# Mutating a minibinder against sulfur carrier protein CysO

The target was sulfur carrier protein CysO from Chloroflexota.

Target sequence: MAKVRLAPVLRSFAGGSKIVNAQGDTLGALLTNLYQSYPSLKEQIQPEQELSRFVNVYVDDQDVRYLQGLETPVSESATVTLLPAMAGGR

Starting binder: PLTPEEREALEYWLFHAKLAGALIALHAETGNPEIISEAEVEEAIATVRARRDRFLELLRRRNQ

Backbone model:
Amino acid sequence: MAKVRLAPVLRSFAGGSKIVNAQGDTLGALLTNLYQSYPSLKEQIQPEQELSRFVNVYVDDQDVRYLQGLETPVSESATVTLLPAMAGGR
Amino acid sequence: PLTPEEREALEYWLFHAKLAGALIALHAETGNPEIISEAEVEEAIATVRARRDRFLELLRRRNQ
């Protein structure tokens, strides 16, 4: 199981949890598994097929936009981090 | 009408405001700093304020 780390503002959509577990061989599969437990997170992270432009996703320390997006491989030892995006970078 | 840059700034302001509101509600309901600390709530509010200030600054520039 990979760990999913939630920025403070996202924790209310996961019952206040800072870290939750999810399973999946790719980011897309892992997020689908996550949404089964926390449907409210889907509306913030991925309301349609693509990731919301308002949320950044990292696998370990790497922004998935520079990897394979939803096809990015996720190992059982990985940490996926969800953060709100800032307009124009920082 | 808003420019694309102004609209983007407004949308980020509204997004952060929505998330901060949910965080504030969680903080009030739990009362447990191990879940959400006062500092984390204040940081979220500061972020909302920064996004508001960015949007208002863009509006002021267009009047020059």

Every structure and binding outcome here is a prediction drawn from a modeled interface, not a measurement.

## Trial 1: Arg51Gln

The Arg51Gln variant was predicted to bind more strongly than the starting design. Arg51, on the binder's second helix, had only grazed target Met86 and Ala87. Glutamine packed against Met86 and hydrogen-bonded to the Ala87 backbone, while binder Arg54 also settled against Ala87. The shorter, neutral side chain probably suited this uncharged stretch better, and the mutation was kept.

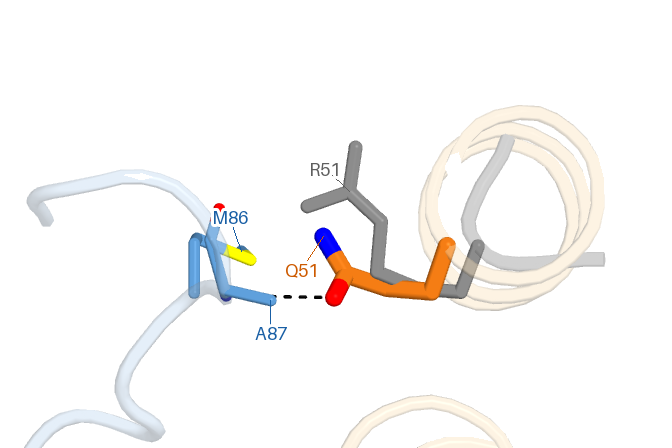
Arg51Gln beside target Met86 and Ala87, with the old side chain in gray, the new one in orange and target residues in blue. The close-ups each come from a single predicted structure, whose polar contacts are dashed; the text follows the consensus of the predictions, so the two can differ.

## Trial 2: Ala9Met

For Ala9Met, the predicted effect on binding was negligible. This first-helix position went from brushing target Ala87 to packing against it, and binder Phe15 and Leu19 reached target Val55 and Pro84, respectively. However, the hydrogen bond to the Ala87 backbone passed from binder Gln51 to Arg54. The rearrangement apparently brought no net benefit, and Ala9 stayed.

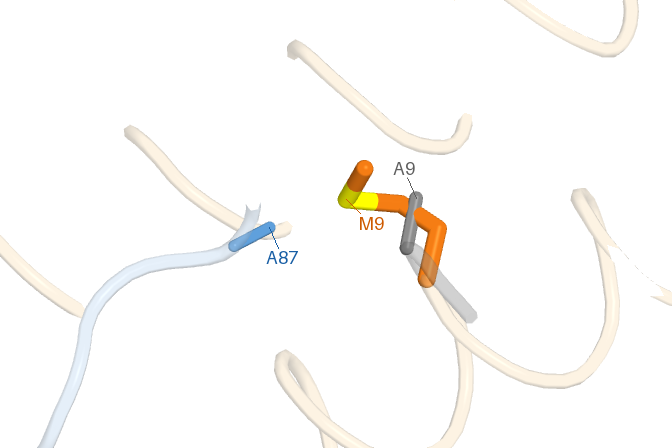
Ala9Met next to target Ala87.

## Trial 3: Leu19Trp and Glu34Asp

Per the model, binding after Leu19Trp and Glu34Asp fell below that of the best design so far. Leu19, on the first helix, had rested against target Val9, Leu10 and Phe13. Tryptophan kept those partners, added target Phe54, Val55 and Pro84, and hydrogen-bonded to target Gln44, but binder Ala22 lost its backbone hydrogen bond to target Ser12. In the binder's loop, Asp34 preserved the backbone bond to target Lys18. The bulky ring may have displaced the helix, though neither mutation was tested alone. Both were dropped.

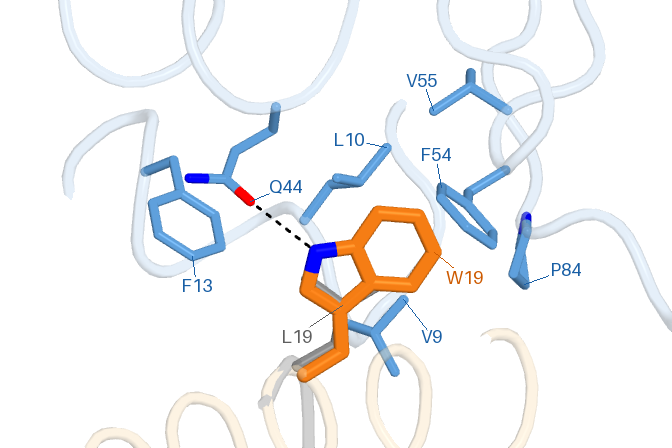
Leu19Trp among target Val9, Leu10, Phe13, Gln44, Phe54, Val55 and Pro84.

## Trial 4: Glu11Leu

The model suggested that Glu11Leu made little difference to recognition of CysO. Leucine gave up the first helix's salt bridge to target Arg53 but still lay against target Phe54. That charge pair was perhaps worth little, as is common for salt bridges exposed to water. Glu11 was retained.

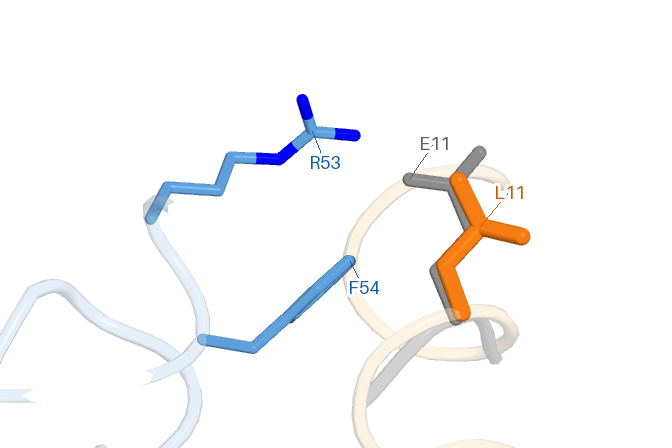
Glu11Leu with target Arg53 and Phe54.

## Trial 5: Ala9Arg and Ile36Lys

The variant carrying Ala9Arg and Ile36Lys was expected to bind far more weakly than the best design so far. It could not be placed reliably on the target, so its contacts were unknown. Previously, Ala9 had skimmed target Ala87, and Ile36 in the loop had covered target Pro8. Lysine might have replaced that nonpolar contact with a positive charge near target Arg11, but the new arginine could also have been responsible. Neither was kept.

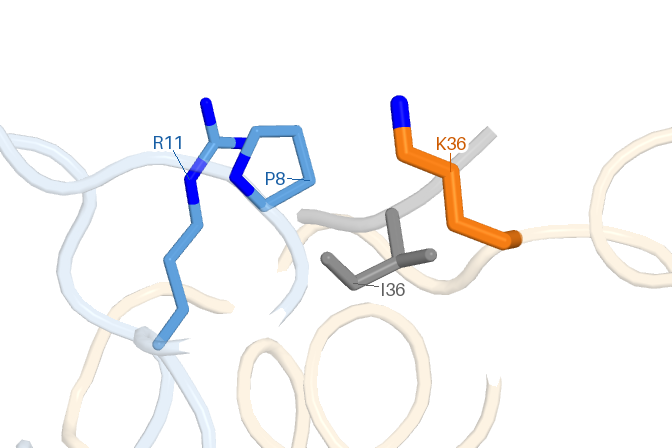
Ile36Lys near target Pro8 and Arg11, with the variant overlaid on the earlier design's pose.

## Trial 6: Tyr12His and His16Ala

For Tyr12His with His16Ala, the prediction was unfavorable. Histidine at position 12 lost tyrosine's hydrogen bond to the target Arg53 backbone and its packing against target Ala85. His16 had touched target Pro84 and Met86 and bonded to the Ala85 backbone, whereas alanine made no lasting contact. Binder Gln51 also lost its bond to target Ala87. Shrinking both first-helix side chains probably loosened the hold on the target's tail, and the pair was discarded.

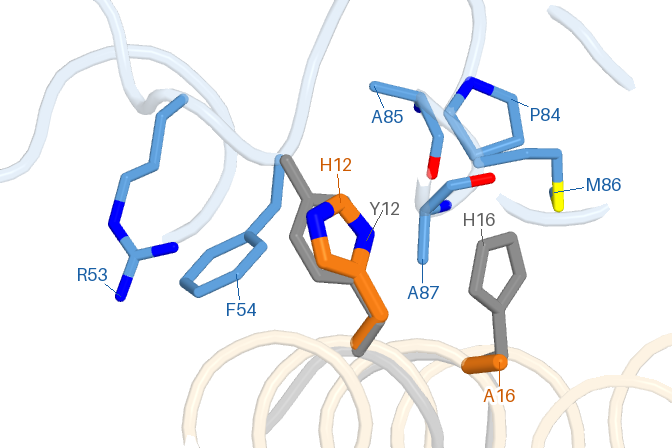
Tyr12His and His16Ala facing target Arg53, Phe54 and Pro84 through Ala87.

## Trial 7: Leu19Met

Modeled binding moved downward after Leu19Met. Methionine met the same target residues as leucine, Val9, Leu10 and Phe13, so the contacts did not explain the loss. A flexible chain may have cost more to hold still than branched leucine, which stayed.

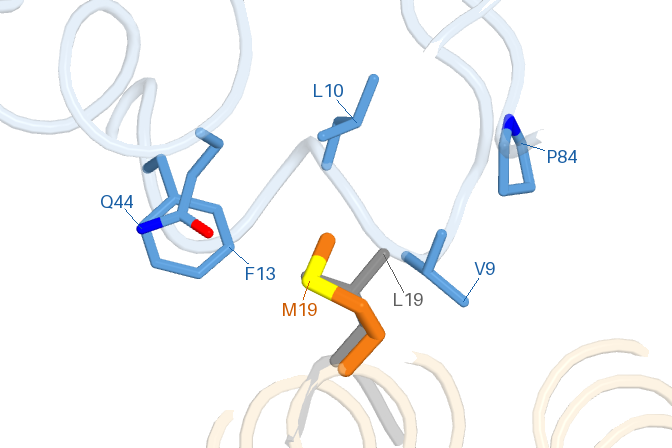
Leu19Met with target Val9, Leu10, Phe13, Gln44 and Pro84.

## Trial 8: Ala22Leu

The model suggested that Ala22Leu hindered recognition. This first-helix position kept its backbone hydrogen bond to target Ser12 and its contact with target Phe13, but binder Leu19 came away from target Leu10. The extra bulk may have propped the helix off the hydrophobic patch, and alanine was retained.

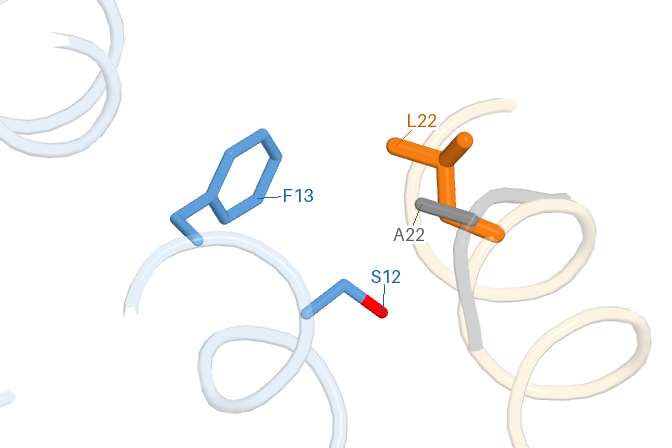
Ala22Leu beside target Ser12 and Phe13.

## Trial 9: Gln51Tyr

The Gln51Tyr variant was predicted to bind more weakly than the best design so far. Tyrosine still bonded to the target Ala87 backbone, but packed against Ala87 instead of Met86. Binder Thr47 lost target Met86 too, and binder Arg54 lost Ala87. The ring seemed to disturb the second helix's fit, despite a contact gained between binder Leu26 and target Ser12. Gln51 stayed.

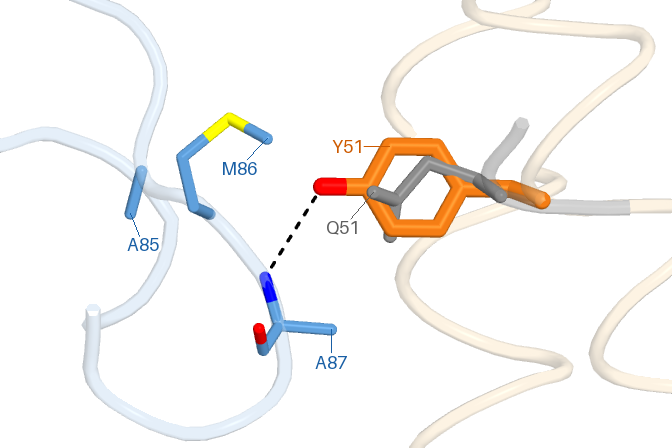
Gln51Tyr alongside target Ala85, Met86 and Ala87.

## Trial 10: His16Tyr

For His16Tyr, the computed result was strongly unfavorable. Tyrosine preserved the contacts with target Pro84 and Met86 and the bond to the Ala85 backbone, and added packing against Ala85. Binder Arg54 lost target Ala87, which hardly explained so large a drop. The site may have been too tight for the longer side chain, and His16 remained.

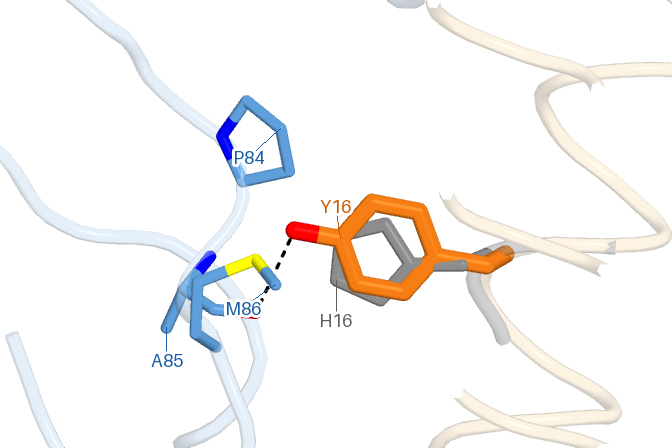
His16Tyr against target Pro84, Ala85 and Met86.

## Trial 11: Glu8Ser and Tyr12Phe

Per the model, binding after Glu8Ser and Tyr12Phe rose above that of the best design so far. Glu8, early in the first helix, had scarcely reached target Arg53, whereas serine hydrogen-bonded to it. Phenylalanine exchanged tyrosine's bond to the Arg53 backbone for packing against that residue, and still contacted target Phe54, Ala85, Met86 and Ala87. This trial alone could not divide the credit, and both mutations were carried forward.

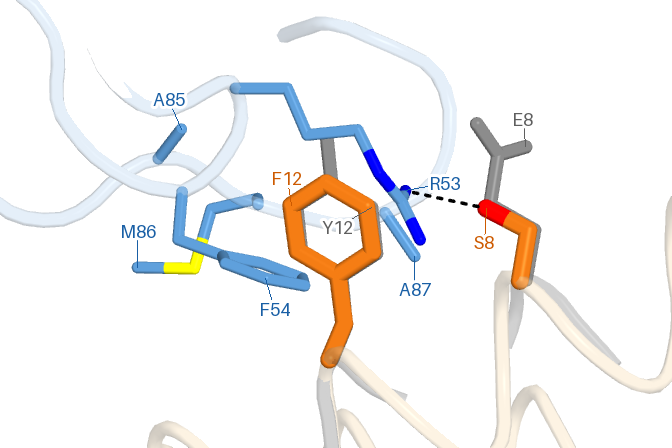
Glu8Ser and Tyr12Phe with target Arg53, Phe54 and Ala85 through Ala87.

## Trial 12: Glu34Arg

The model suggested that Glu34Arg severely hindered recognition, and no trustworthy bound arrangement emerged. Glu34 had bonded to target Lys18 through the backbone, which arginine could in principle also do. Charge was the likelier problem, since this binder loop faced both Lys18 and Arg11 of the target. Glu34 was kept.

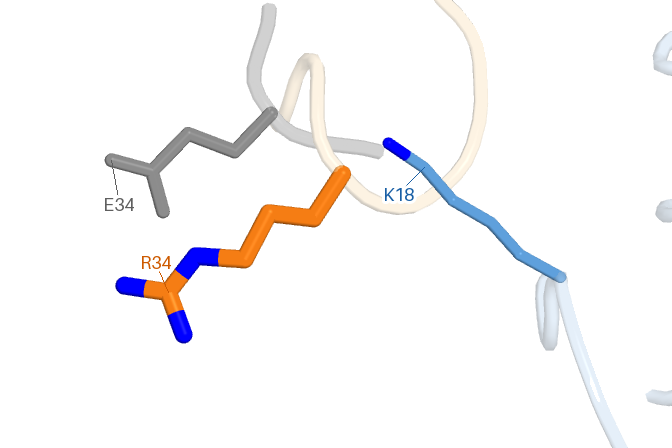
Glu34Arg near target Lys18, with the variant superimposed on the earlier design's pose.

## Trial 13: Leu23Ala

The Leu23Ala variant was expected to bind more strongly than the best design so far. Leu23, on the first helix, had touched target Pro8 and Val9, while alanine reached only Val9, and binder Ala22 lost its backbone bond to target Ser12. In return, binder Leu19 gained target Pro84, binder Leu26 gained target Ser12, and binder Ile35 formed a backbone hydrogen bond to target Arg11. Removing bulk probably let the neighbors seat better. The mutation was adopted.

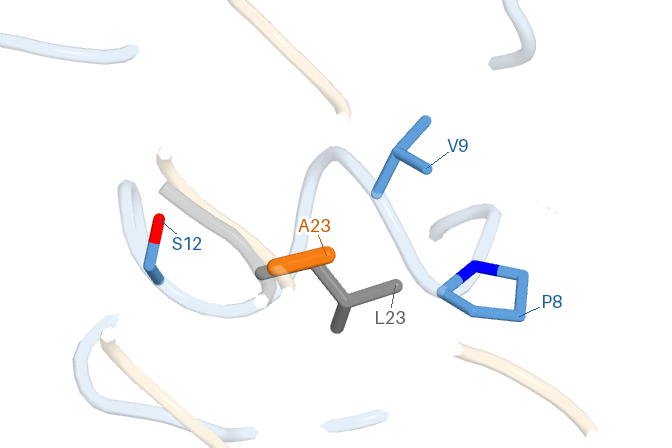
Leu23Ala opposite target Pro8, Val9 and Ser12.

## Trial 14: Phe12His

For Phe12His, the prediction was unfavorable. Histidine retained target Phe54 and Ala85 through Ala87 but lost target Arg53, and binder Arg54 slipped off Ala87. The smaller, more polar ring presumably spanned these two target segments less well, so Phe12 stayed.

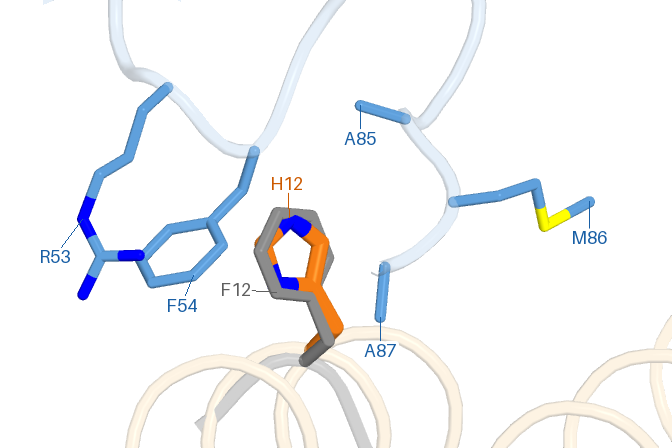
Phe12His among target Arg53, Phe54 and Ala85 through Ala87.

## Trial 15: Thr47Asp

Modeled binding moved neither clearly up nor down after Thr47Asp. Both side chains leaned on target Met86 from the second helix, suggesting that this spot tolerated a small polar residue with or without a negative charge. Thr47 remained.

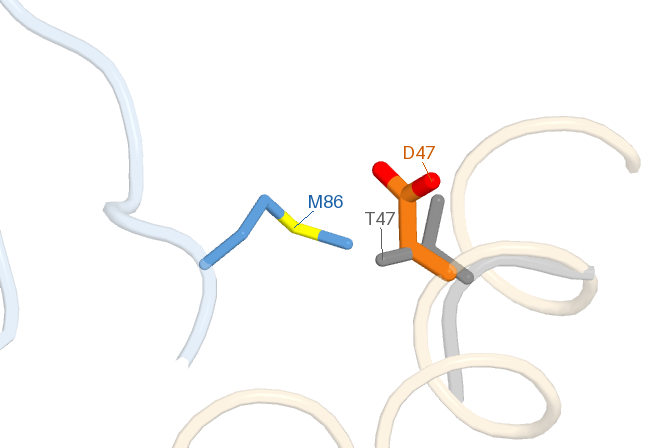
Thr47Asp next to target Met86.

## Trial 16: Phe12Tyr

The model suggested that Phe12Tyr left recognition essentially unchanged. The restored hydroxyl bonded to the target Arg53 backbone in place of phenylalanine's packing there, and the ring's other contacts held. Because the two rings appeared interchangeable, Glu8Ser was the likelier source of the gain in trial 11. Phe12 was retained.

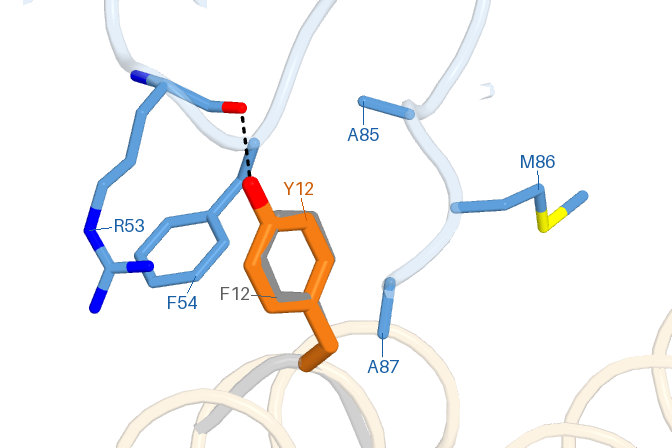
Phe12Tyr with target Arg53, Phe54 and Ala85 through Ala87.

## Trial 17: His16Tyr

The His16Tyr variant, now including Ser8, Phe12 and Ala23, was predicted to bind far more weakly than the best design so far. Tyrosine traded target Met86 for Val9, kept Pro84, and bonded to the backbones of target Phe54 and Ala85. Binder Leu19 left target Leu10 and Pro84 for Gln44, and binder Ala23 lost target Val9. A new salt bridge from binder Glu40 to target Lys18 and a contact from binder Glu43 to target Pro8 did not compensate. As in trial 10, tyrosine seemed too large for the site, and it was dropped.

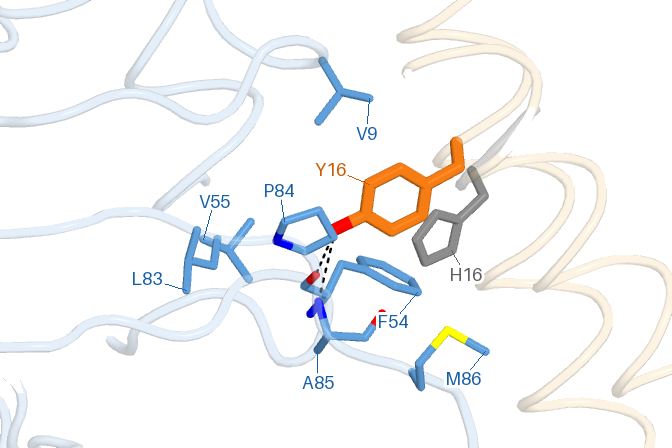
His16Tyr amid target Val9, Phe54, Val55 and Leu83 through Met86.

## The final design and what CysO wants from a binder

The best design overall came from trial 13. It carried Glu8Ser, Tyr12Phe, Leu23Ala and Arg51Gln, and was predicted to bind far better than the start, with a confidently modeled interface.

Final binder: PLTPEERSALEFWLFHAKLAGAAIALHAETGNPEIISEAEVEEAIATVRAQRDRFLELLRRRNQ

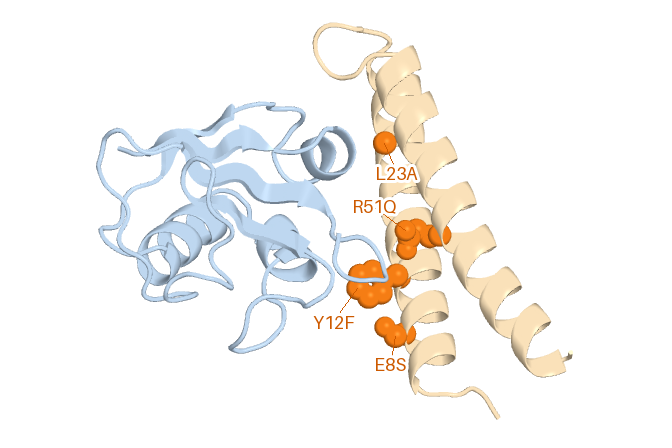
The whole final complex, with the target in pale blue, the binder in pale orange and side chains that differ from the start as orange spheres.

The predictions favored fit over bulk along the binder's first helix, which carried most of the interface. They preferred phenylalanine or tyrosine to histidine at position 12, between target Phe54 and the tail around Met86. They also favored histidine at 16 for the target Ala85 backbone, leucine at 19 for target Val9, Leu10 and Phe13, and small alanines at 22 and 23. Serine at 8 probably helped by bonding to target Arg53, whereas the salt bridge from position 11 appeared dispensable. On the second helix, glutamine at 51 did better than arginine or tyrosine against target Met86 and Ala87.

The predictions argued most clearly against tyrosine at binder position 16 and arginine at 34, and also against methionine at 19 and leucine at 22. Tryptophan at 19 and lysine at 36 looked risky too, although each was tested only in a pair. For the loop facing target Pro8, Arg11 and Lys18, the favored choice was to keep Glu34 and Ile36 and avoid adding positive charge.